Side-chain swaps in a nanobody designed against the 5'-nucleotidase SurE

The target is the 5'-nucleotidase SurE from Natronomonas pharaonis.

Target sequence: MDVLLTNDDGIDAVGIRALYDALAEVADVTAVAPADDQSAVGRQLSRTVELHDHELGYAVEGTPADCVIAGLGALDLDPDIVVAGCNEGANLGEYVLGRSGTVSAAVEAAFFGVPAIAASVYFPAGDVTIEEFDPDKTDFAEASRAVRYLVDNAIGAGVFDAADYLNVNAPLPPETGHAPMEITEPSHVYEMDGERDGETVRIQDHIWERMAEGTIPDPPGTDRRAVVEGRVSVSPLTAPHPTTGHEGLAGLAEKYQ

Starting nanobody, numbered sequentially along the chain: EVQLVESGGGLVQPGGSLRLSCAASGRITNIYAKGWYRQAPGKGRELVAGIYSSARYTGYADSVKGRFTISRDNAKNTLYLQMNSLRPEDTAVYYCAFSSVVYLKFNEKVFTYWGQGTLVTVSS

This is the structural model for those sequences.
Amino acid sequence: MDVLLTNDDGIDAVGIRALYDALAEVADVTAVAPADDQSAVGRQLSRTVELHDHELGYAVEGTPADCVIAGLGALDLDPDIVVAGCNEGANLGEYVLGRSGTVSAAVEAAFFGVPAIAASVYFPAGDVTIEEFDPDKTDFAEASRAVRYLVDNAIGAGVFDAADYLNVNAPLPPETGHAPMEITEPSHVYEMDGERDGETVRIQDHIWERMAEGTIPDPPGTDRRAVVEGRVSVSPLTAPHPTTGHEGLAGLAEKYQ
Amino acid sequence: EVQLVESGGGLVQPGGSLRLSCAASGRITNIYAKGWYRQAPGKGRELVAGIYSSARYTGYADSVKGRFTISRDNAKNTLYLQMNSLRPEDTAVYYCAFSSVVYLKFNEKVFTYWGQGTLVTVSS
């Protein structure tokens, strides 16, 4: 089993090192990942990138998508699967899939025809008693355990005959035991908002506060519900957008002059 | 069916110390947060300390920071609260609580299991 490992936080980030160590137990792992943090870049591409040797593989002066293209298209790696992660921060809900650099790397691999897993950890928002998280490798233990299990088993089970990639979101480790795994779909809940103050608009997502307070509206079977209830969420997804047919649109096309 | 039993309360002089224990029994799985609450006579229940994610993250109420320490021994299914430099205003019934859900706010609504409480009296 040969794994190409990438991320959007950069090749020296704690999450990719946690995944590297866990996956090395069951696979030959090569990291091809950004030299610097590339959060919030989505699916941006570069025309040319610089490649540097790294102890885990290669550092790329480019985006997560650039790393996947370089690894699959220019380096002689030929991996069986691409893993993007582990992201410091959850990637939950349908609306997030197009924004996430972590998810975008998995989508890029899927278009190359290579199975892919995007992996992230939910770090809850601050509380009166816990002001801010300071992540280390142990915070990624549930994600690492789940991704290692999927890398070792999912191809042989035929999972990627139907899914192009898996989006994995894990909670922090519980005090006792391990998080069970749930197969989910991305939630359709959308709570983005804008608040105007003069000539500025504050853009915010209210869902994070609801997750921290336990007041999410997300139904059972969705990714967000699974994570807040202490389960690893695995959403099997396709990379191509589906289309829908409609006679009204076809009629408009016939009348178009 | 998780049962929580607190012990170690009692009468102590100001400046003294006590160690509270919370013994957990029954099926203990998927516990994400553990905490201590207290309720003074005629007042509401308030958070004292919380512990989360294999003890990597702990938090304290401002009134107890530097004096109280939360800890646990998962092999014995026991949560502890070391209370030092006790003051009369620390007089309360102390409750332990466990949560089976991933919520970071240590409020009563998110805790699944509660003990019966142990009385701490700090008297001068």

Every structure and every effect on binding described here is predicted by computation, not measured.

The first design puts valine in place of Ser54 in the nanobody's CDR2 and tryptophan in place of Leu104 in CDR3, and is a far better predicted binder than the starting sequence. The start has no reliable modelled position on SurE, whereas Val54 now rests against the target's Leu172. Trp104 lies among target residues Tyr122, Phe123, Pro124, Val128, Ile130, Phe133 and Leu172, with its backbone hydrogen-bonded to those of Thr129 and Ala212. A broad indole ring plausibly suits this largely hydrophobic patch, although the effects of the two swaps cannot be separated. Both are kept in the parent sequence, the best so far, on which the next design is built.

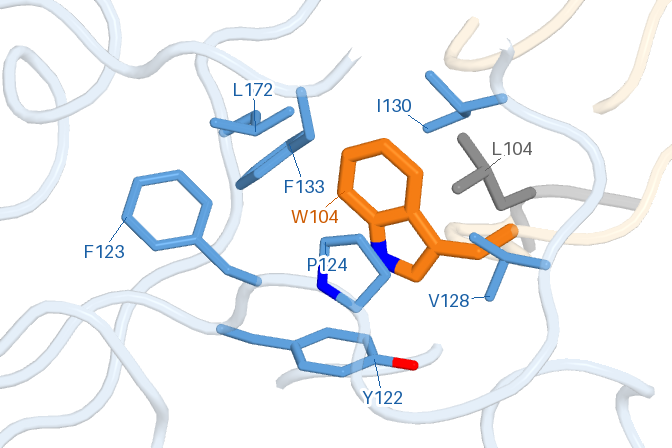
Tryptophan in place of Leu104 near target Tyr122, Phe123, Pro124, Val128, Ile130, Phe133 and Leu172, with the old side chain gray, the new one orange and the target blue. Here and below, any dashes link polar atoms that lie close in one sampled model; the text counts only contacts that most of the models share.

With arginine in place of Tyr103 in CDR3, the nanobody is a far poorer predicted binder. The tyrosine lies against the target's Ala212, Gly214 and Val228, and the arginine keeps only the contact with Gly214. A long, charged side chain probably gains little on this nonpolar surface. A new hydrogen bond from binder Arg56 to the backbone of target Asp134 does not compensate, and the parent sequence stands.

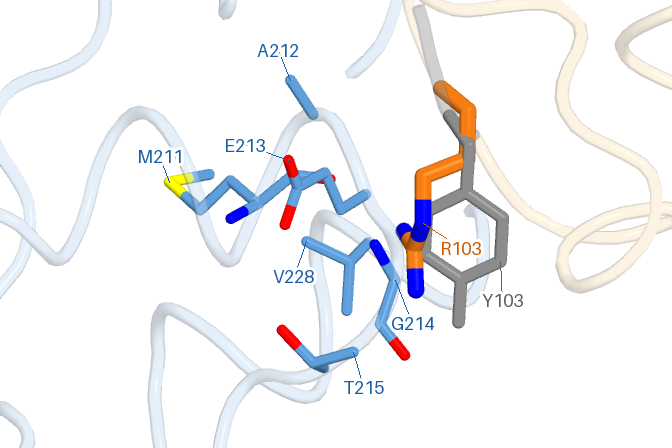
Arginine in place of Tyr103, beside target residues Met211 to Thr215 and Val228.

Methionine in place of Arg56 in CDR2 gives a far poorer predicted binder. The arginine forms salt bridges with the target's Asp136 and Asp139, and without it the nanobody can no longer be placed with confidence. Methionine is also long and flexible but is uncharged, which suggests that this acidic site depends on the positive charge. Arg56 stays.

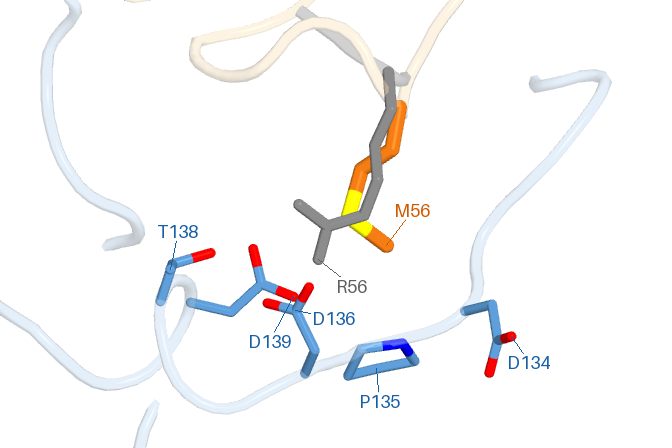
Methionine in place of Arg56, near target Asp134, Asp136 and Asp139.

The next design combines tryptophan in place of Tyr57 in CDR2 with phenylalanine in place of Trp104 in CDR3, and is a far poorer predicted binder. In the parent sequence, Tyr57 contacts the target's Ile130, Phe133 and Leu172 and hydrogen-bonds to Asp139, while Trp104 occupies the adjoining hydrophobic patch. The variant has no dependable binding geometry. Both positions remain aromatic, but one loses a hydroxyl and grows while the other shrinks. Either change could be responsible, and neither is kept.

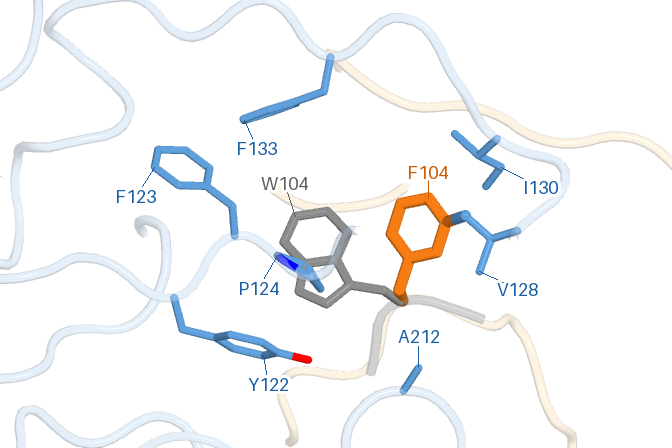
Phenylalanine in place of Trp104, among target Tyr122, Phe123, Pro124, Val128, Ile130, Phe133 and Ala212.

Leucine in place of Ile28 in CDR1 makes an about equally good predicted binder. The isoleucine only grazes the target's Thr176, and the leucine forms a hydrogen bond to that residue through its backbone. These similar side chains seem to contribute little at the edge of the interface. The parent sequence retains Ile28.

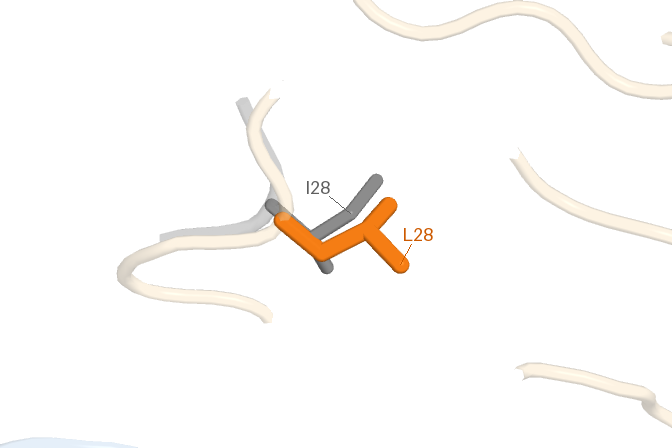
Leucine in place of Ile28, with no target residue near enough to be drawn.

A design with arginine in place of Tyr32 in CDR1 is a far poorer predicted binder. The tyrosine sits against the target's Pro171, Pro174 and Gly230 and donates a hydrogen bond to the Gly230 backbone. With arginine, the modelled arrangement of the complex becomes uncertain. Prolines stack well on aromatic rings, so loss of the ring is a likely cause. The swap is dropped.

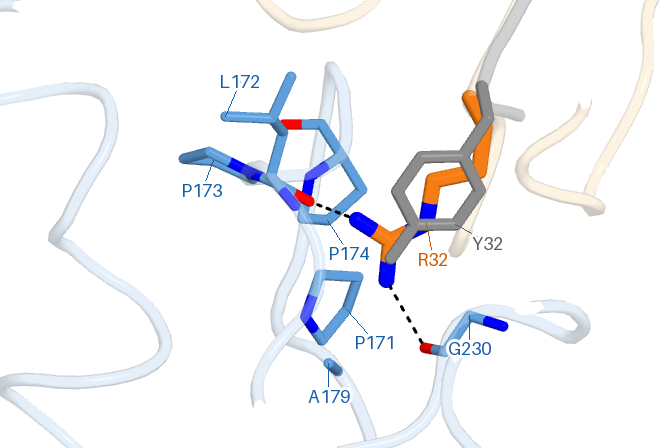
Arginine in place of Tyr32, beside target residues Pro171 to Pro174 and Gly230.

Serine in place of Val102 in CDR3 yields a far poorer predicted binder. The backbone hydrogen bond to the target's Val228 survives, but the valine's side-chain contacts with Tyr122 and Val228 do not. Elsewhere, binder Val54 loses its packing against target Leu172, as do Tyr57 against Asp139 and Tyr103 against Ala212. Serine is probably too small and polar for this spot, and its effect appears to spread across the interface. Val102 is retained.

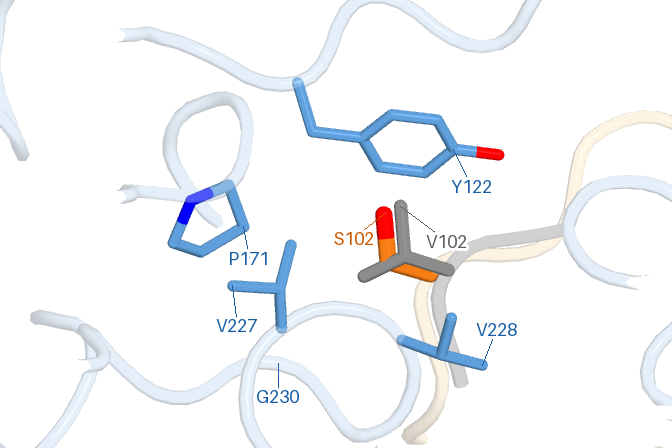
Serine in place of Val102, near target Tyr122, Pro171, Val227 and Val228.

Three CDR3 swaps together, asparagine in place of Val102, leucine in place of Tyr103 and leucine in place of Trp104, produce a far poorer predicted binder. In the parent sequence this stretch covers the target's Tyr122, Ala212, Val228 and the patch around Ile130, whereas the variant has no well-defined placement. Adding a polar group and removing two aromatic rings could weaken that hydrophobic packing, but no single swap can be blamed. None is carried forward.

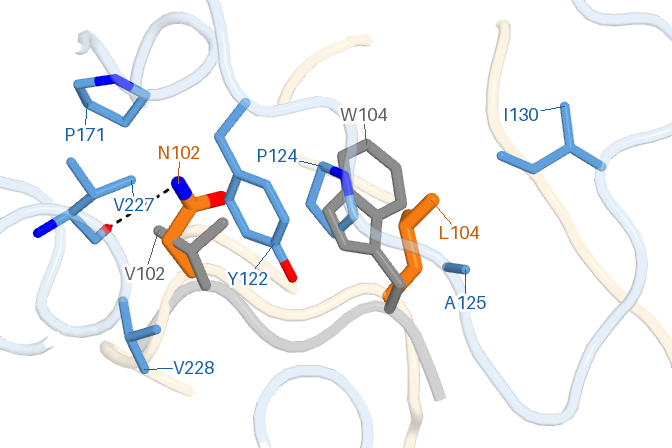
Leucine in place of Trp104 and asparagine in place of Val102, near target Tyr122, Pro124, Ile130, Pro171 and Val228.

With valine in place of Tyr103 in CDR3, the design is a better predicted binder. The tyrosine's packing on the target's Ala212, Gly214 and Val228 gives way to light contact with Met211 through Gly214. Binder Lys105 gains a salt bridge with target Asp127, while Trp104 loses contact with Phe123. The local contacts alone do not explain the gain. A compact, uncharged residue may let the loop settle in a way that neither tyrosine nor arginine allows. Val103 enters the parent sequence.

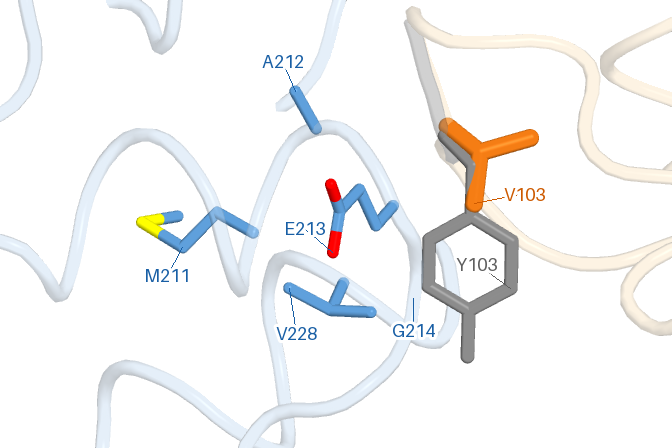
Valine in place of Tyr103, beside target residues Met211 to Gly214 and Val228.

Leucine in place of Val101 in CDR3 makes a better predicted binder. The valine scarcely reaches the target's Val228, whereas the leucine packs against Glu229, and the neighbouring binder residue Val102 gains a contact with target Pro171. The longer side chain presumably spans a gap to the nonpolar stem of the glutamate. Leu101 is carried forward.

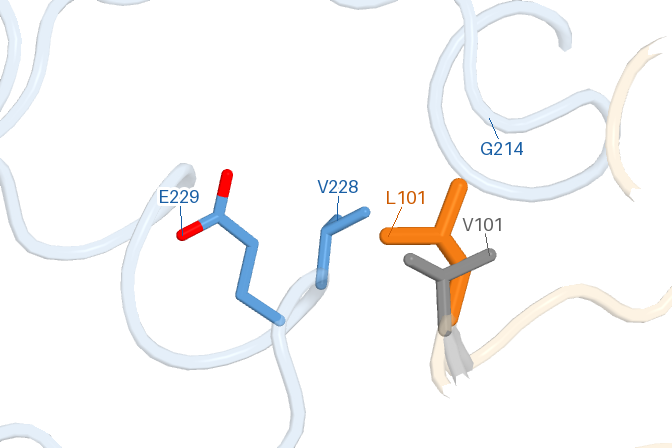
Leucine in place of Val101, near target Gly214, Val228 and Glu229.

The next design has tryptophan in place of Tyr32 and arginine in place of Lys34 in CDR1, along with threonine in place of Ser100 in CDR3, and is a better predicted binder. Trp32 keeps the tyrosine's packing on the target's Pro171, Pro174 and Gly230 and extends it to Pro173. Arg34 preserves the salt bridge with target Glu175, and Thr100, like the serine, only brushes Glu229. Binder Ile31 now packs against Glu175, Asn74 hydrogen-bonds to that residue's backbone, and Val54 reaches Pro173, although Trp104 loses Phe133. Fuller coverage of the proline-rich loop may account for the gain, but the swaps are not tested separately. All three join the parent sequence.

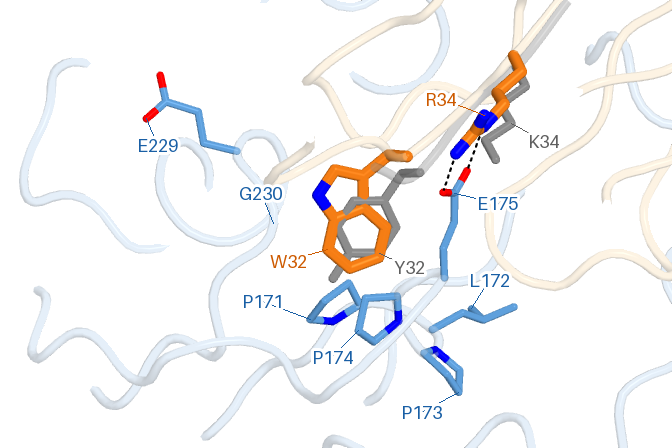
Tryptophan in place of Tyr32 and arginine in place of Lys34, near target residues Pro171 to Glu175, Glu229 and Gly230.

Tyrosine in place of Ser53 in CDR2 gives a far poorer predicted binder. The serine hydrogen-bonds to the backbone of the target's Pro173 and nestles against Pro174 and Glu175. The tyrosine instead bonds to the Thr138 backbone and lies on Leu172 and Pro173. Binder Tyr52 and Arg56 gain contacts, but Val54 parts from target Leu172 and Pro173, and Tyr57 loses its hydrogen bond to the Asp134 backbone. The bulky ring seems to displace its neighbours, and Ser53 stays.

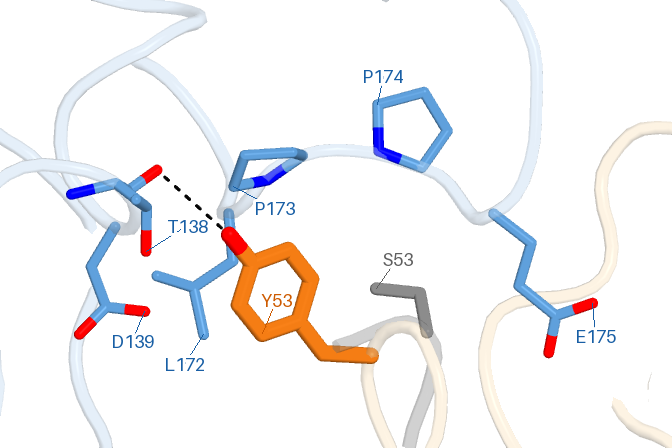
Tyrosine in place of Ser53, near target Thr138, Asp139 and Leu172 to Glu175.

With serine in place of Ile31 in CDR1, the nanobody is a far poorer predicted binder. Both residues touch the target's Glu175, and binder Arg34 even adds packing there. The losses lie elsewhere, between binder Tyr57 and the target's Asp134 backbone, Asn74 and Thr176, and Lys105 and Asp127. The local contacts do not account for this, though the larger, nonpolar isoleucine may help hold the nanobody's orientation. The parent sequence is unchanged.

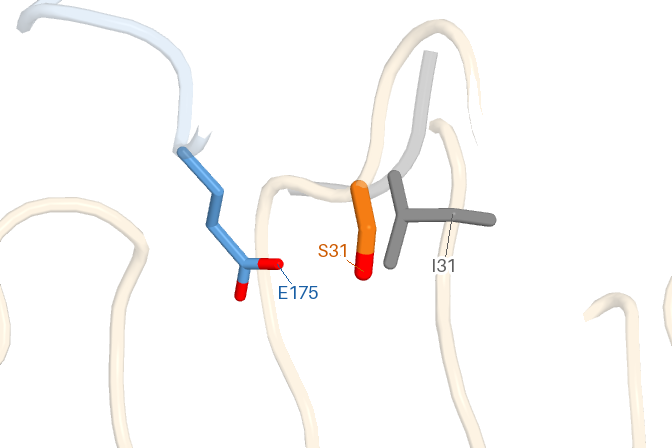
Serine in place of Ile31, next to target Glu175.

Methionine in place of Ser53 in CDR2 results in a far poorer predicted binder. It keeps the serine's contact with the target's Glu175 but loses Pro174 and the hydrogen bond to Pro173. Binder Val54 leaves target Leu172, and framework residue Asn74 loses its contacts with Glu175 and Thr176, despite new contacts made by CDR3. Taken with the tyrosine result, this suggests that the site needs a small side chain able to bond to the target backbone. The swap is discarded.

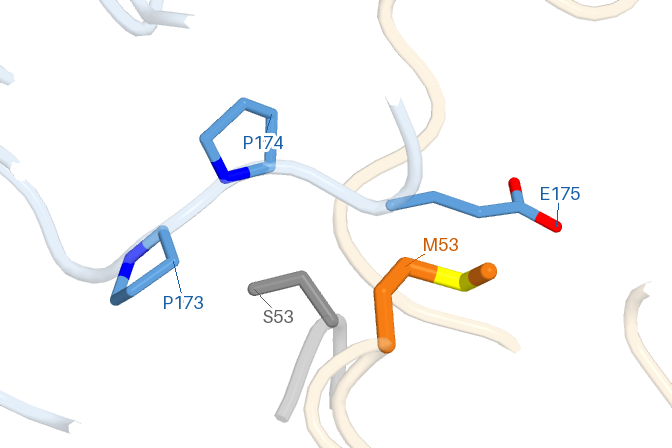
Methionine in place of Ser53, beside target Pro173, Pro174 and Glu175.

The best design overall differs from the start by Trp32, Arg34, Val54, Thr100, Leu101, Val103 and Trp104. It is a far better predicted binder than the starting sequence, and its interface is modelled with confidence.

Final sequence: EVQLVESGGGLVQPGGSLRLSCAASGRITNIWARGWYRQAPGKGRELVAGIYSVARYTGYADSVKGRFTISRDNAKNTLYLQMNSLRPEDTAVYYCAFSTLVVWKFNEKVFTYWGQGTLVTVSS

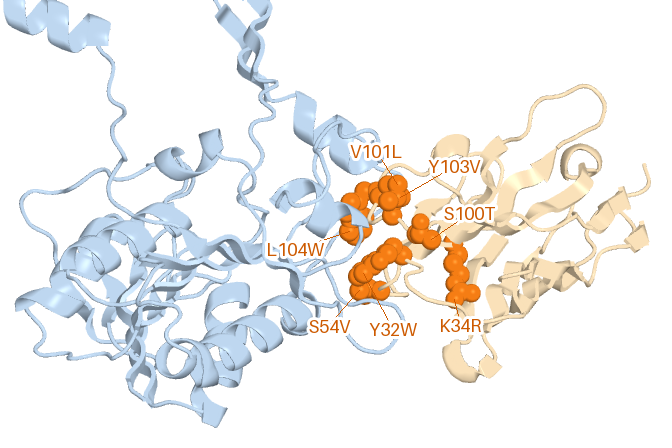
The final complex, with the target pale blue, the nanobody pale orange and the side chains that differ from the start shown as orange spheres.

The predictions favor a binder that covers this target's hydrophobic and proline-rich surfaces and meets the surrounding acidic residues with positive charges. In CDR3, this means tryptophan at 104 on the patch around target Tyr122 and Ile130, nonpolar Val102 against Val228, leucine at 101 reaching Glu229, and a compact valine at 103. The target loop from Pro171 to Glu175 is best served by an aromatic ring at binder position 32, nonpolar residues at 31 and 54, and a small, hydrogen-bonding serine at 53. Binder Arg56 pairs with target Asp136 and Asp139, supported by neighbouring Tyr57. Binder Arg34 and Arg72 pair with Glu175, and Lys105 with Asp127, Glu209 and Glu213, although these charges are never removed to test them. The predictions argue against arginine at binder positions 32 or 103, serine at 31 or 102, bulk at 53, and loss of the charge at 56.